Side-chain substitutions in a minibinder against probable endonuclease 4

The target was a bacterial protein, probable endonuclease 4.

Target sequence: MLYVGAHTSIAGGLEQAALQAKELDATAFAMFTKNQRQWVSKPIEEEQASLFKETCSSLGYTKHQILPHDSYLINLGNPDQYKREQSLDAFIDELNRVVLLGLDKLNFHPGSAVDKSDRQTCLRLVAKSLDEALQQVDSVFAVLETTAGQGTSVGSTFEEIEEILHLCKYRDRLGVCIDTCHIFAAGYDIRTLDTFSATMDNFSKTIGFEKLMGMHLNDAKSALGSHVDRHASLGKGSIGLDCFSFICKDPRFSGIPLILETPDSSCYASEIALLKSYS

Starting binder sequence: MKDYEKMDAQELFIELFEIKEEVKKNGVPESFTEEDLDFMKEALEKNPKESKASDMLDELEKALKEKEK

Modelled complex:
């Protein structure tokens, strides 16, 4: 079963993300668990969690169709110990919020080195942070998203992602999300069936599809290998539509959330309809 | 002035947040100017997640205007 959707808003309540996804005729959605502009948010009240679960159930959304995303404030690889511990505390809180909502995945960007000269230390710090978090919160996966490698961001190669997984004691509770714009910007060509197949073979051999827990479906304004993270609407960037057709027709991407993060949310309904038309 | 154009969207979001928190605690730093804010706005406009930062940009712009009164 192909699950396609978009990152929807929690403005007005957590259940609003599910209601908006249904209005888009989506079969998946991503959401934040709290206001991104704050380190600390009010705990989720029992009534709010129940409303979210009841709303999802009534609309036919299961945890397999929902991909929560952490706050952009969190950097689990920050070389500054104080800032890294603040991020870890916030990440643990978000893992607990995910579990309370009846969900089991939290998608996040691996981290930023802040100083490009020390990427290996960043990978080790990310892994250490993940182990500390997953030791404290059961029944949840932390889902590493591939990045473009812009600035000091790590996780722009499958090898860097695998290194984090290898370093973690709690590897069995880690997953991966591929963002099409990010891997294209990082140098992974996906524009033709041959290049798409070669890139996916590389992913399979380095990380493995058993770790794939989601996709972000974004076209790219920037060029292959540019390391510039600029999303485009499907068909309006350098990747083109064929890539998304390949994904939607390939059974290795069934049963996981495929999430649009394209820049124009007024196009989400039409982009979702297009993706559905491929399968 | 930091090189905002080289930062990714998440790095810029964190940077913006830290400046906002500094302003709230200690007022607008003497080293932070309207030119810095303009560069941050331009850099975020090049990223798909700019709308998520807009409230913080508005708060910082307001604080800069109050400083100049």
């Amino acid at each position: 079963m192909l699950y396609v959707g978009a990152h929807t808003s929690i403005a007005g309540g957590l259940e609003q993300a599910a209601l908006q996804a249904k209005e888009l005729d989506a079969t998946a959605f991503a959401m934040f668990t709290k206001n991104q502009r704050q380190w600390v948010s009010k705990p989720i009240e029992e009534e709010q969690a129940s409303l979210f679960k009841e709303t999802c159930s009534s609309l036919g959304y299961t945890k397999h169709q929902i991909l929560p995303h952490d706050s952009y404030l969190i950097n689990l690889g920050n070389p500054d110990q104080y800032k890294r511990e603040q991020s870890l505390d916030a990440f643990i809180d978000e893992l607990n919020r995910v579990v309370l909502l009846g969900l089991d995945k939290l998608n996040f960007h691996p981290g930023s080195a802040v100083d490009k000269s020390d990427r290996q230390t960043c990978l080790r710090l990310v892994a250490k942070s993940l182990d500390e978090a997953l030791q404290q919160v059961d029944s949840v996966f932390a889902v590493l998203e591939t990045t473009a490698g812009q600035g000091t961001s790590v996780g722009s190669t499958f090898e860097e992602i695998e290194e984090i997984l290898h370093l973690c004691k709690y590897r069995d509770r880690l997953g991966v999300c591929i963002d099409t714009c990010h891997i294209f910007a990082a140098g992974y060509d996906i524009r033709t069936l041959d290049t798409f197949s070669a890139t996916m073979d590389n992913f399979s051999k380095t990380i493995g599809f058993e770790k794939l827990m989601g996709m972000h479906l974004n076209d790219a304004k920037s060029a292959l290998g540019s390391h510039v993270d600029r999303h485009a609407s499907l068909g309006k960037g350098s990747i083109g539509l064929d890539c998304f057709s390949f994904i939607c027709k390939d059974p290795r991407f069934s049963g996981i959330p495929l999430i649009l993060e394209t820049p124009d949310s007024s196009c989400y309904a039409s982009e979702i309809a297009l993706l559905k038309s491929y399968s | 002035m930091k090189d905002y154009e080289k930062m990714d969207a998440q790095e810029l979001f964190i940077e913006l947040f830290e400046i906002k928190e500094e302003v709230k605690k200690n007022g607008v730093p003497e080293s932070f100017t309207e030119e810095d804010l303009d560069f941050m706005k331009e850099a975020l406009e090049k990223n798909p997640k700019e709308s998520k930062a807009s409230d913080m940009l508005d708060e910082l712009e307001k604080a800069l205007k109050e400083k100049e009164k």

None of these binders was made or assayed, and all structures and effects on binding are predictions.

1. With K52E, predicted affinity rose over that of the starting design. In the binder's third helix, K52 had rested against target F32 and Y72. The glutamate lay against target Q36 and R37 instead, hydrogen bonding to the Q36 backbone and forming a salt bridge with R37. The pose shifted, and binder K49 gained contact with target F32 and a salt bridge to E261. An acid probably suited the neighborhood of R37 better than another positive charge. This mutant became the incumbent, the design on which further substitutions were made.

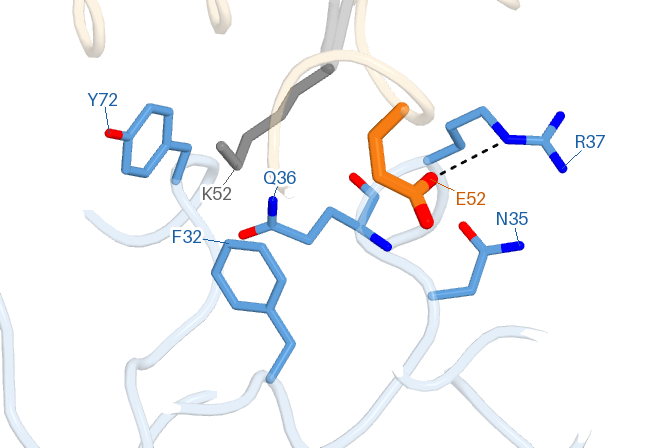
K52E near target F32, Q36, R37 and Y72, with the old side chain in gray, the new one in orange and target residues in blue. Only one of the repeated predictions is pictured each time, with dashes for its possible hydrogen bonds; the text follows the consensus of the predictions, so the two can differ.

2. The double mutant N47R/K49G was predicted to bind better than the incumbent. Binder N47, in a loop, had only grazed the target, whereas arginine formed a salt bridge with target D229 and lay against H231, hydrogen bonding to it. In the third helix, glycine gave up the lysine's salt bridge to target E261 and most of its contact with F32 and Y72, while binder P48 gained contacts with both aromatic residues. The arginine's reach or the room left by glycine could have helped, but their effects were not separated. Both were carried forward.

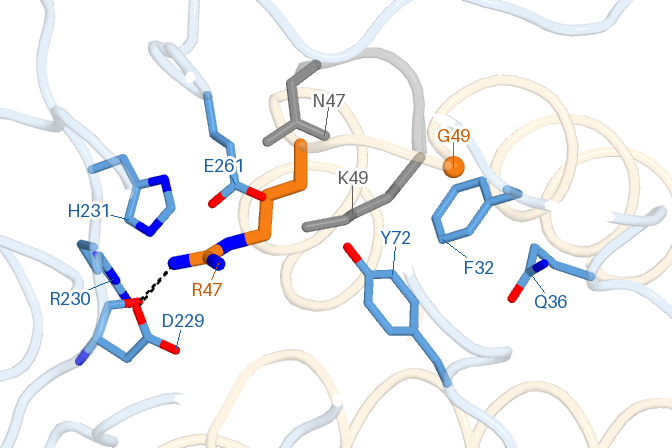
N47R/K49G with target F32, Y72, D229, H231 and E261.

3. I14W was predicted to weaken binding greatly. In the binder's first helix, I14 had leaned on target L73. Tryptophan kept that contact and also reached target K83, but the salt bridge between K83 and binder E18 disappeared. The bulky ring may have crowded this charge pair, so that touching more of the target came at a cost. The incumbent kept I14.

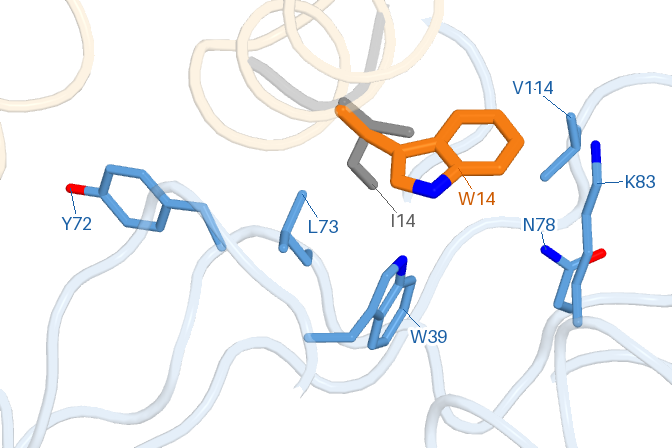
I14W with target W39, L73 and K83 among the surrounding residues.

4. M7L/F39Q left predicted affinity about the same. Binder loop residue 7 hydrogen bonded to target Q150 through its backbone, which leucine could do as well as methionine. In the second helix, F39 had only brushed target R230, and glutamine made no lasting contact. Elsewhere, binder E5 gained a salt bridge to target R230 while binder R47 lost its own to target D229, so gains and losses may have balanced. Neither substitution was kept.

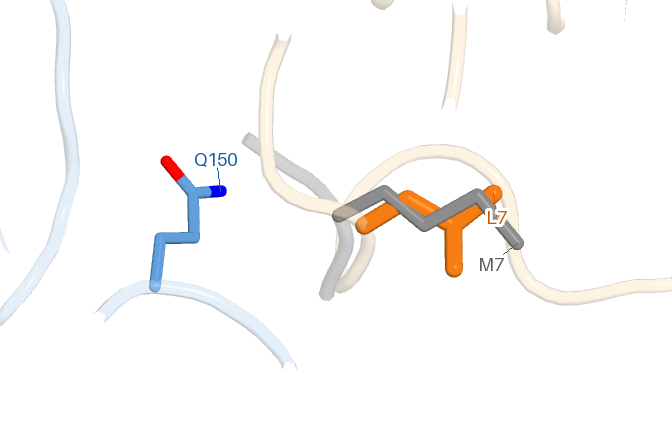
M7L beside target Q150.

5. The A9V/F13Y mutant was expected to be a stronger binder. Both positions lay in the first helix. Tyrosine preserved the phenylalanine's contacts with target Q36, Y72 and L73 and added a hydrogen bond to the Q36 backbone. Valine, like alanine, made only glancing contact, near target D229 and now H109. The added hydroxyl offered the simplest explanation, since it supplied a polar bond without sacrificing the ring's fit, although valine may have contributed. This mutant became the incumbent.

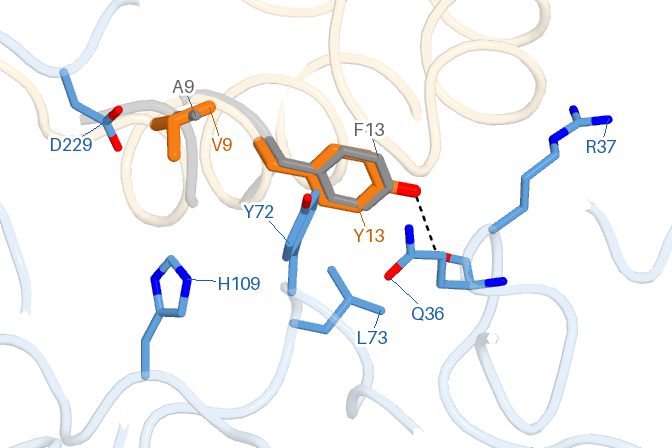
A9V/F13Y with target Q36, Y72, L73, H109 and D229.

6. A53I made essentially no difference to predicted binding. The alanine, in the third helix, had no persistent target partner, and isoleucine only just reached target Y72. Binder V9 settled against target D229, while binder K20 lost a hydrogen bond to the backbone of target R37. Position 53 seemed too peripheral for the extra nonpolar surface to matter, and alanine stayed.

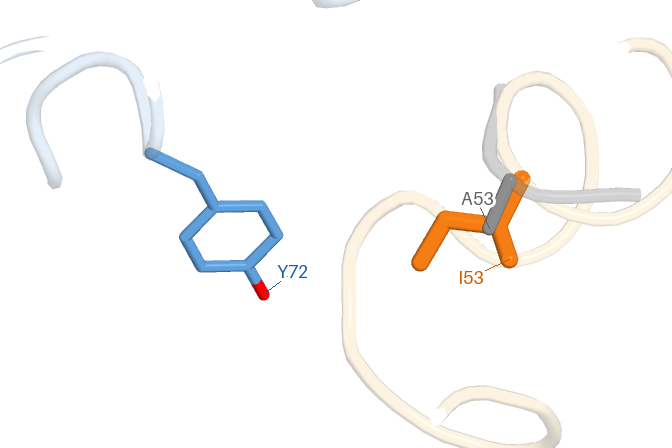
A53I beside target Y72.

7. K46S/G49I was predicted to strengthen binding. At binder position 49, glycine had scarcely met target F32 and Q36, whereas isoleucine nestled against both and against Y72. In the preceding loop, serine kept the lysine's contact with target P263 while removing a positive charge from near target K221. Filling a largely aromatic site and easing charge repulsion were both plausible benefits, apparently outweighing a lost hydrogen bond between the backbone of binder P48 and target Y72. Both substitutions entered the incumbent.

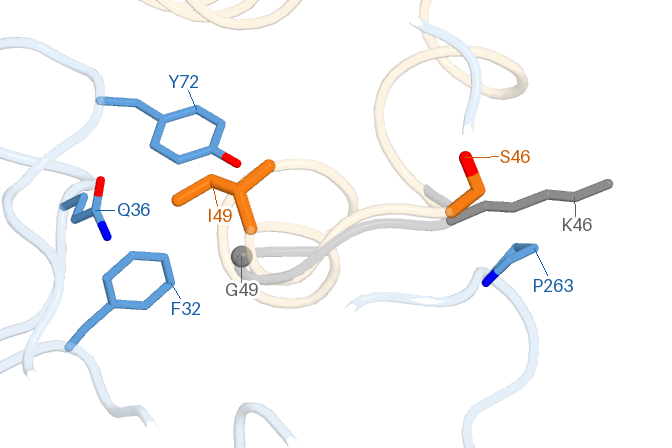
K46S/G49I with target F32, Q36, Y72 and P263.

8. With D8S/S46H, predicted affinity held roughly steady. Both were loop substitutions. Serine at position 8 still touched target Q150 and removed an acid from near target D229, but lost contact with S153. Histidine stayed against target P263 and added a hydrogen bond to its backbone, while binder E5 lost a backbone hydrogen bond to target Q150. These small trades may have cancelled, and the incumbent stood.

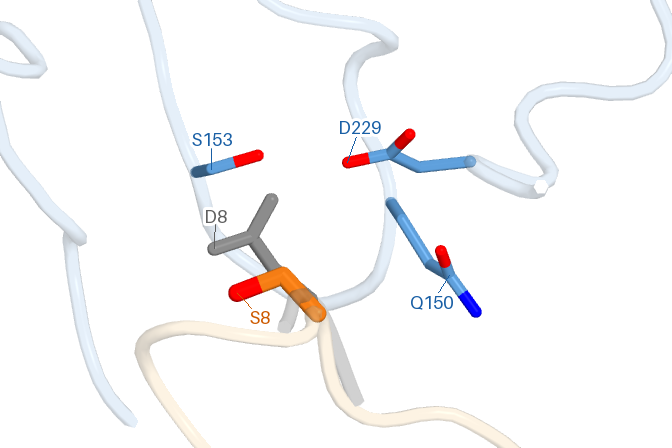
D8S with target Q150, S153 and D229.

9. The Y13F/I49A mutant was predicted to bind worse. Phenylalanine retained the ring contacts at binder position 13 but could not hydrogen bond to the backbone of target Q36. Alanine at 49 still met target F32 and Y72 but no longer reached Q36. Each substitution thus removed an interaction with the same target loop residue, and either could have caused the decline. Neither was adopted.

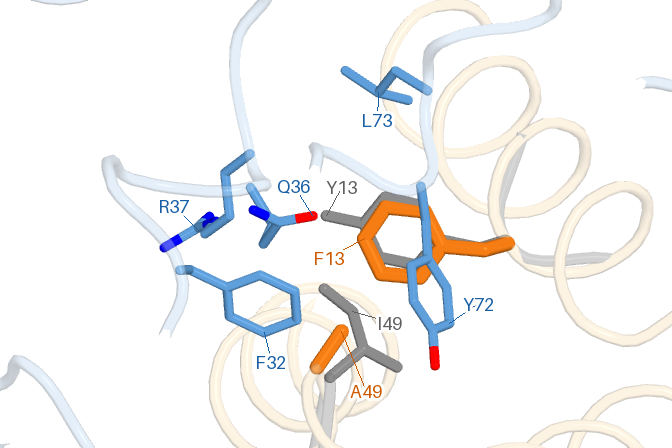
Y13F/I49A with target F32, Q36, Y72 and L73.

10. F39V/I49V was expected to bind about as well as the incumbent. Valine at binder position 49 maintained the contacts with target F32, Q36 and Y72, suggesting that a slightly smaller branched side chain was enough. Valine at 39 lost the phenylalanine's contact with target R230, which therefore looked dispensable. The incumbent was unchanged.

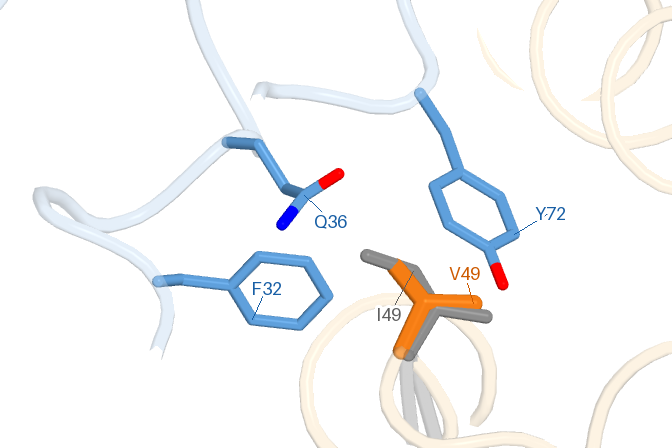
I49V with target F32, Q36 and Y72.

11. With D8I/Y13S, predicted affinity fell. Serine at binder position 13 still touched target Y72 and found a hydrogen bond to R37, but gave up the tyrosine's interactions with Q36 and L73. Isoleucine at 8 kept contact with target Q150 but not S153, and nearby binder E5 and K6 lost their backbone hydrogen bonds to target Q150 and G151. Removing the ring and loosening the loop could both have hurt. The mutant was set aside.

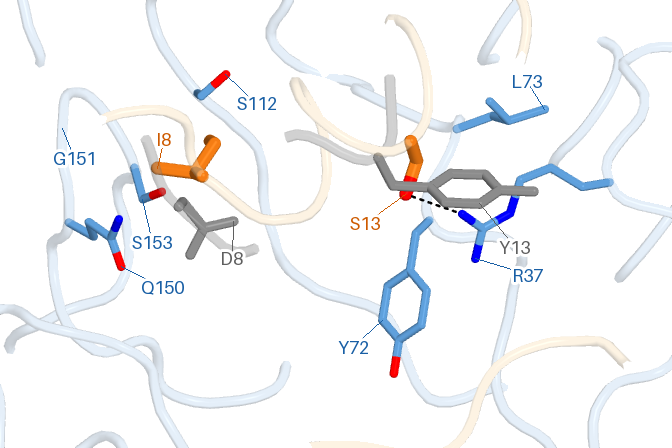
D8I/Y13S with target R37, Y72, L73, Q150, G151 and S153.

12. F39L/E52D was expected to be a much weaker binder. Aspartate kept the charge at position 52 but, being one methylene shorter, only skimmed target F32 and R37, where glutamate had lain against Q36 and R37. Binder Q10 also lost hydrogen bonds to target Y72 and H109. Leucine at 39 lost contact with target R230, but valine had done so without evident penalty, making the shortened acid the likelier cause. Neither substitution was retained.

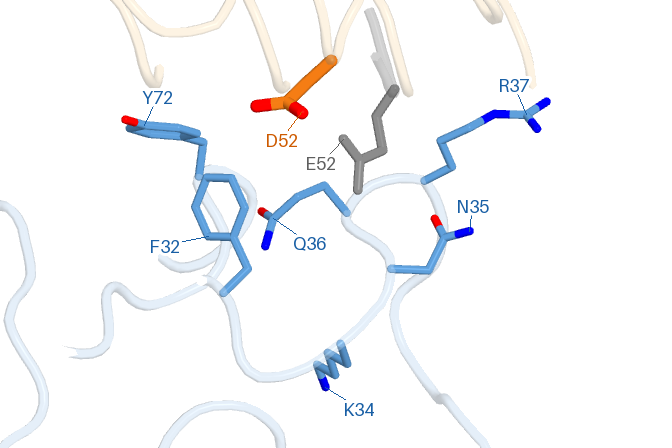
E52D with target F32, Q36 and R37 among the residues drawn.

13. With D8F/E52G, predicted affinity fell steeply. Phenylalanine in the binder loop lay against target H109 and S153, where aspartate had met Q150 and S153. Glycine at 52 hardly reached target R37, and binder I49 came away from target F32, Q36 and Y72, although binder E50 picked up contacts with target I10 and F32. Glycine lacks a side chain and favors helices poorly, so it may have unseated this stretch, though harm from phenylalanine could not be excluded. The incumbent remained.

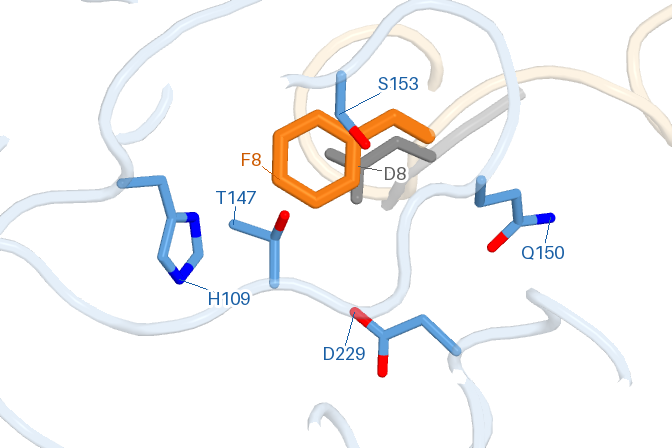
D8F with target H109, Q150, S153 and D229.

14. The M7Q/I49H mutant was predicted to bind far worse. Glutamine at binder position 7 preserved the backbone hydrogen bond to target Q150, as leucine had. Histidine at 49 made only faint contact with target F32 and Y72 and none with Q36. Its flat, polar ring probably fitted poorly where branched nonpolar side chains had sat well, although it was not tried alone. Both substitutions were dropped.

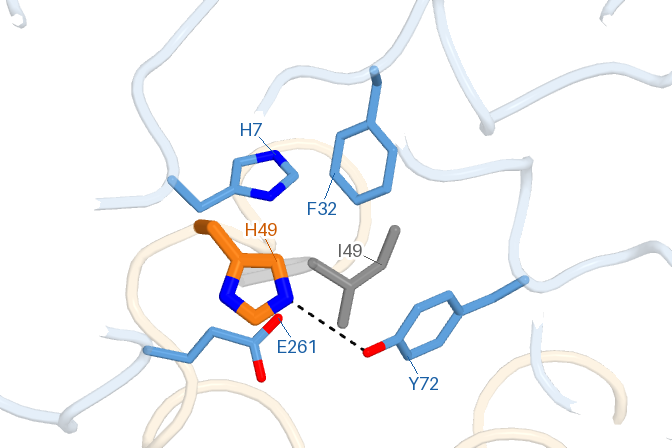
I49H, with the old binder laid onto the new pose, near target H7, F32, Y72 and E261.

15. Y13F/I49G was predicted to weaken binding. Binder position 13 again lost its hydrogen bond to the backbone of target Q36, and glycine at 49 kept just a trace of contact with target F32. Binder P48 regained its backbone hydrogen bond to target Y72, which apparently did not compensate. As with Y13F/I49A, the cost could not be divided between the two positions, and neither substitution was kept.

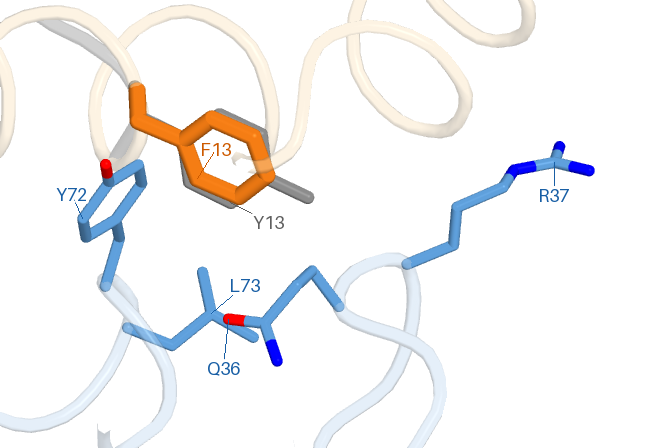
Y13F with target Q36, R37, Y72 and L73.

16. S46T/D55W left predicted binding much as it was. Threonine touched target P263 just as serine had. In the binder's third helix, tryptophan remained against target R37 but forfeited the aspartate's salt bridge. Binder E52 formed one with R37 instead, which may have covered the loss. The incumbent was retained.

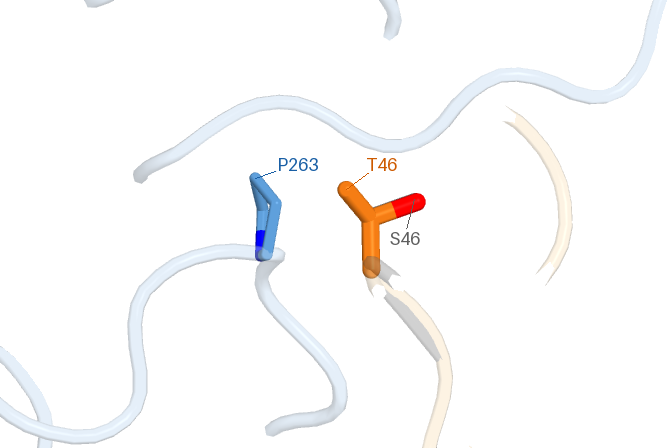
S46T beside target P263.

The best design overall was mutant 7, which differed from the start by A9V/F13Y/K46S/N47R/K49I/K52E. It was predicted to bind far better than the starting design, and its interface was modelled with confidence.

Final binder sequence: MKDYEKMDVQELYIELFEIKEEVKKNGVPESFTEEDLDFMKEALESRPIESEASDMLDELEKALKEKEK

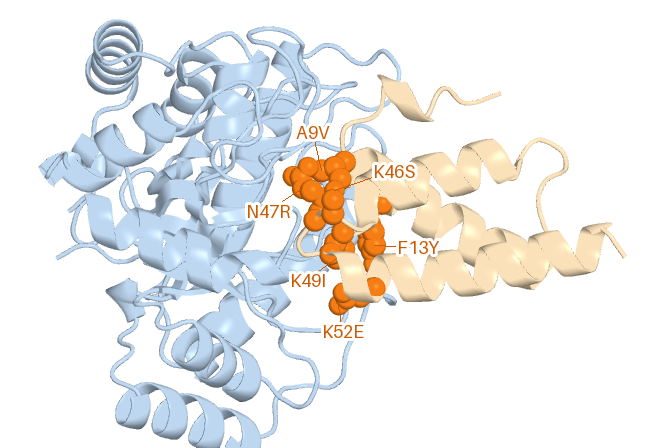
The whole final complex, with the target in pale blue, the binder in pale orange and the side chains that differ from the start as orange spheres.

Taken together, the predictions favored a binder that fitted closely against the target loops bearing F32, Q36, R37, Y72 and L73. On the binder, this meant tyrosine at 13, offering both a ring and a hydroxyl, isoleucine or valine at 49, and glutamate at 52, where length seemed to matter as well as charge. Arginine at 47, facing target D229 and H231, and an uncharged residue at 46 also belonged to favored mutants. Binder Q10 and E11 supplied hydrogen bonds and F17 a broad nonpolar contact, but these were never varied. Positions 39, 53 and 55 appeared more tolerant.

The predictions disfavored tryptophan in place of isoleucine at binder position 14. On the less direct evidence of paired substitutions, they also argued against removing the hydroxyl or ring at 13, placing glycine, alanine or histidine at 49, and shortening the glutamate at 52.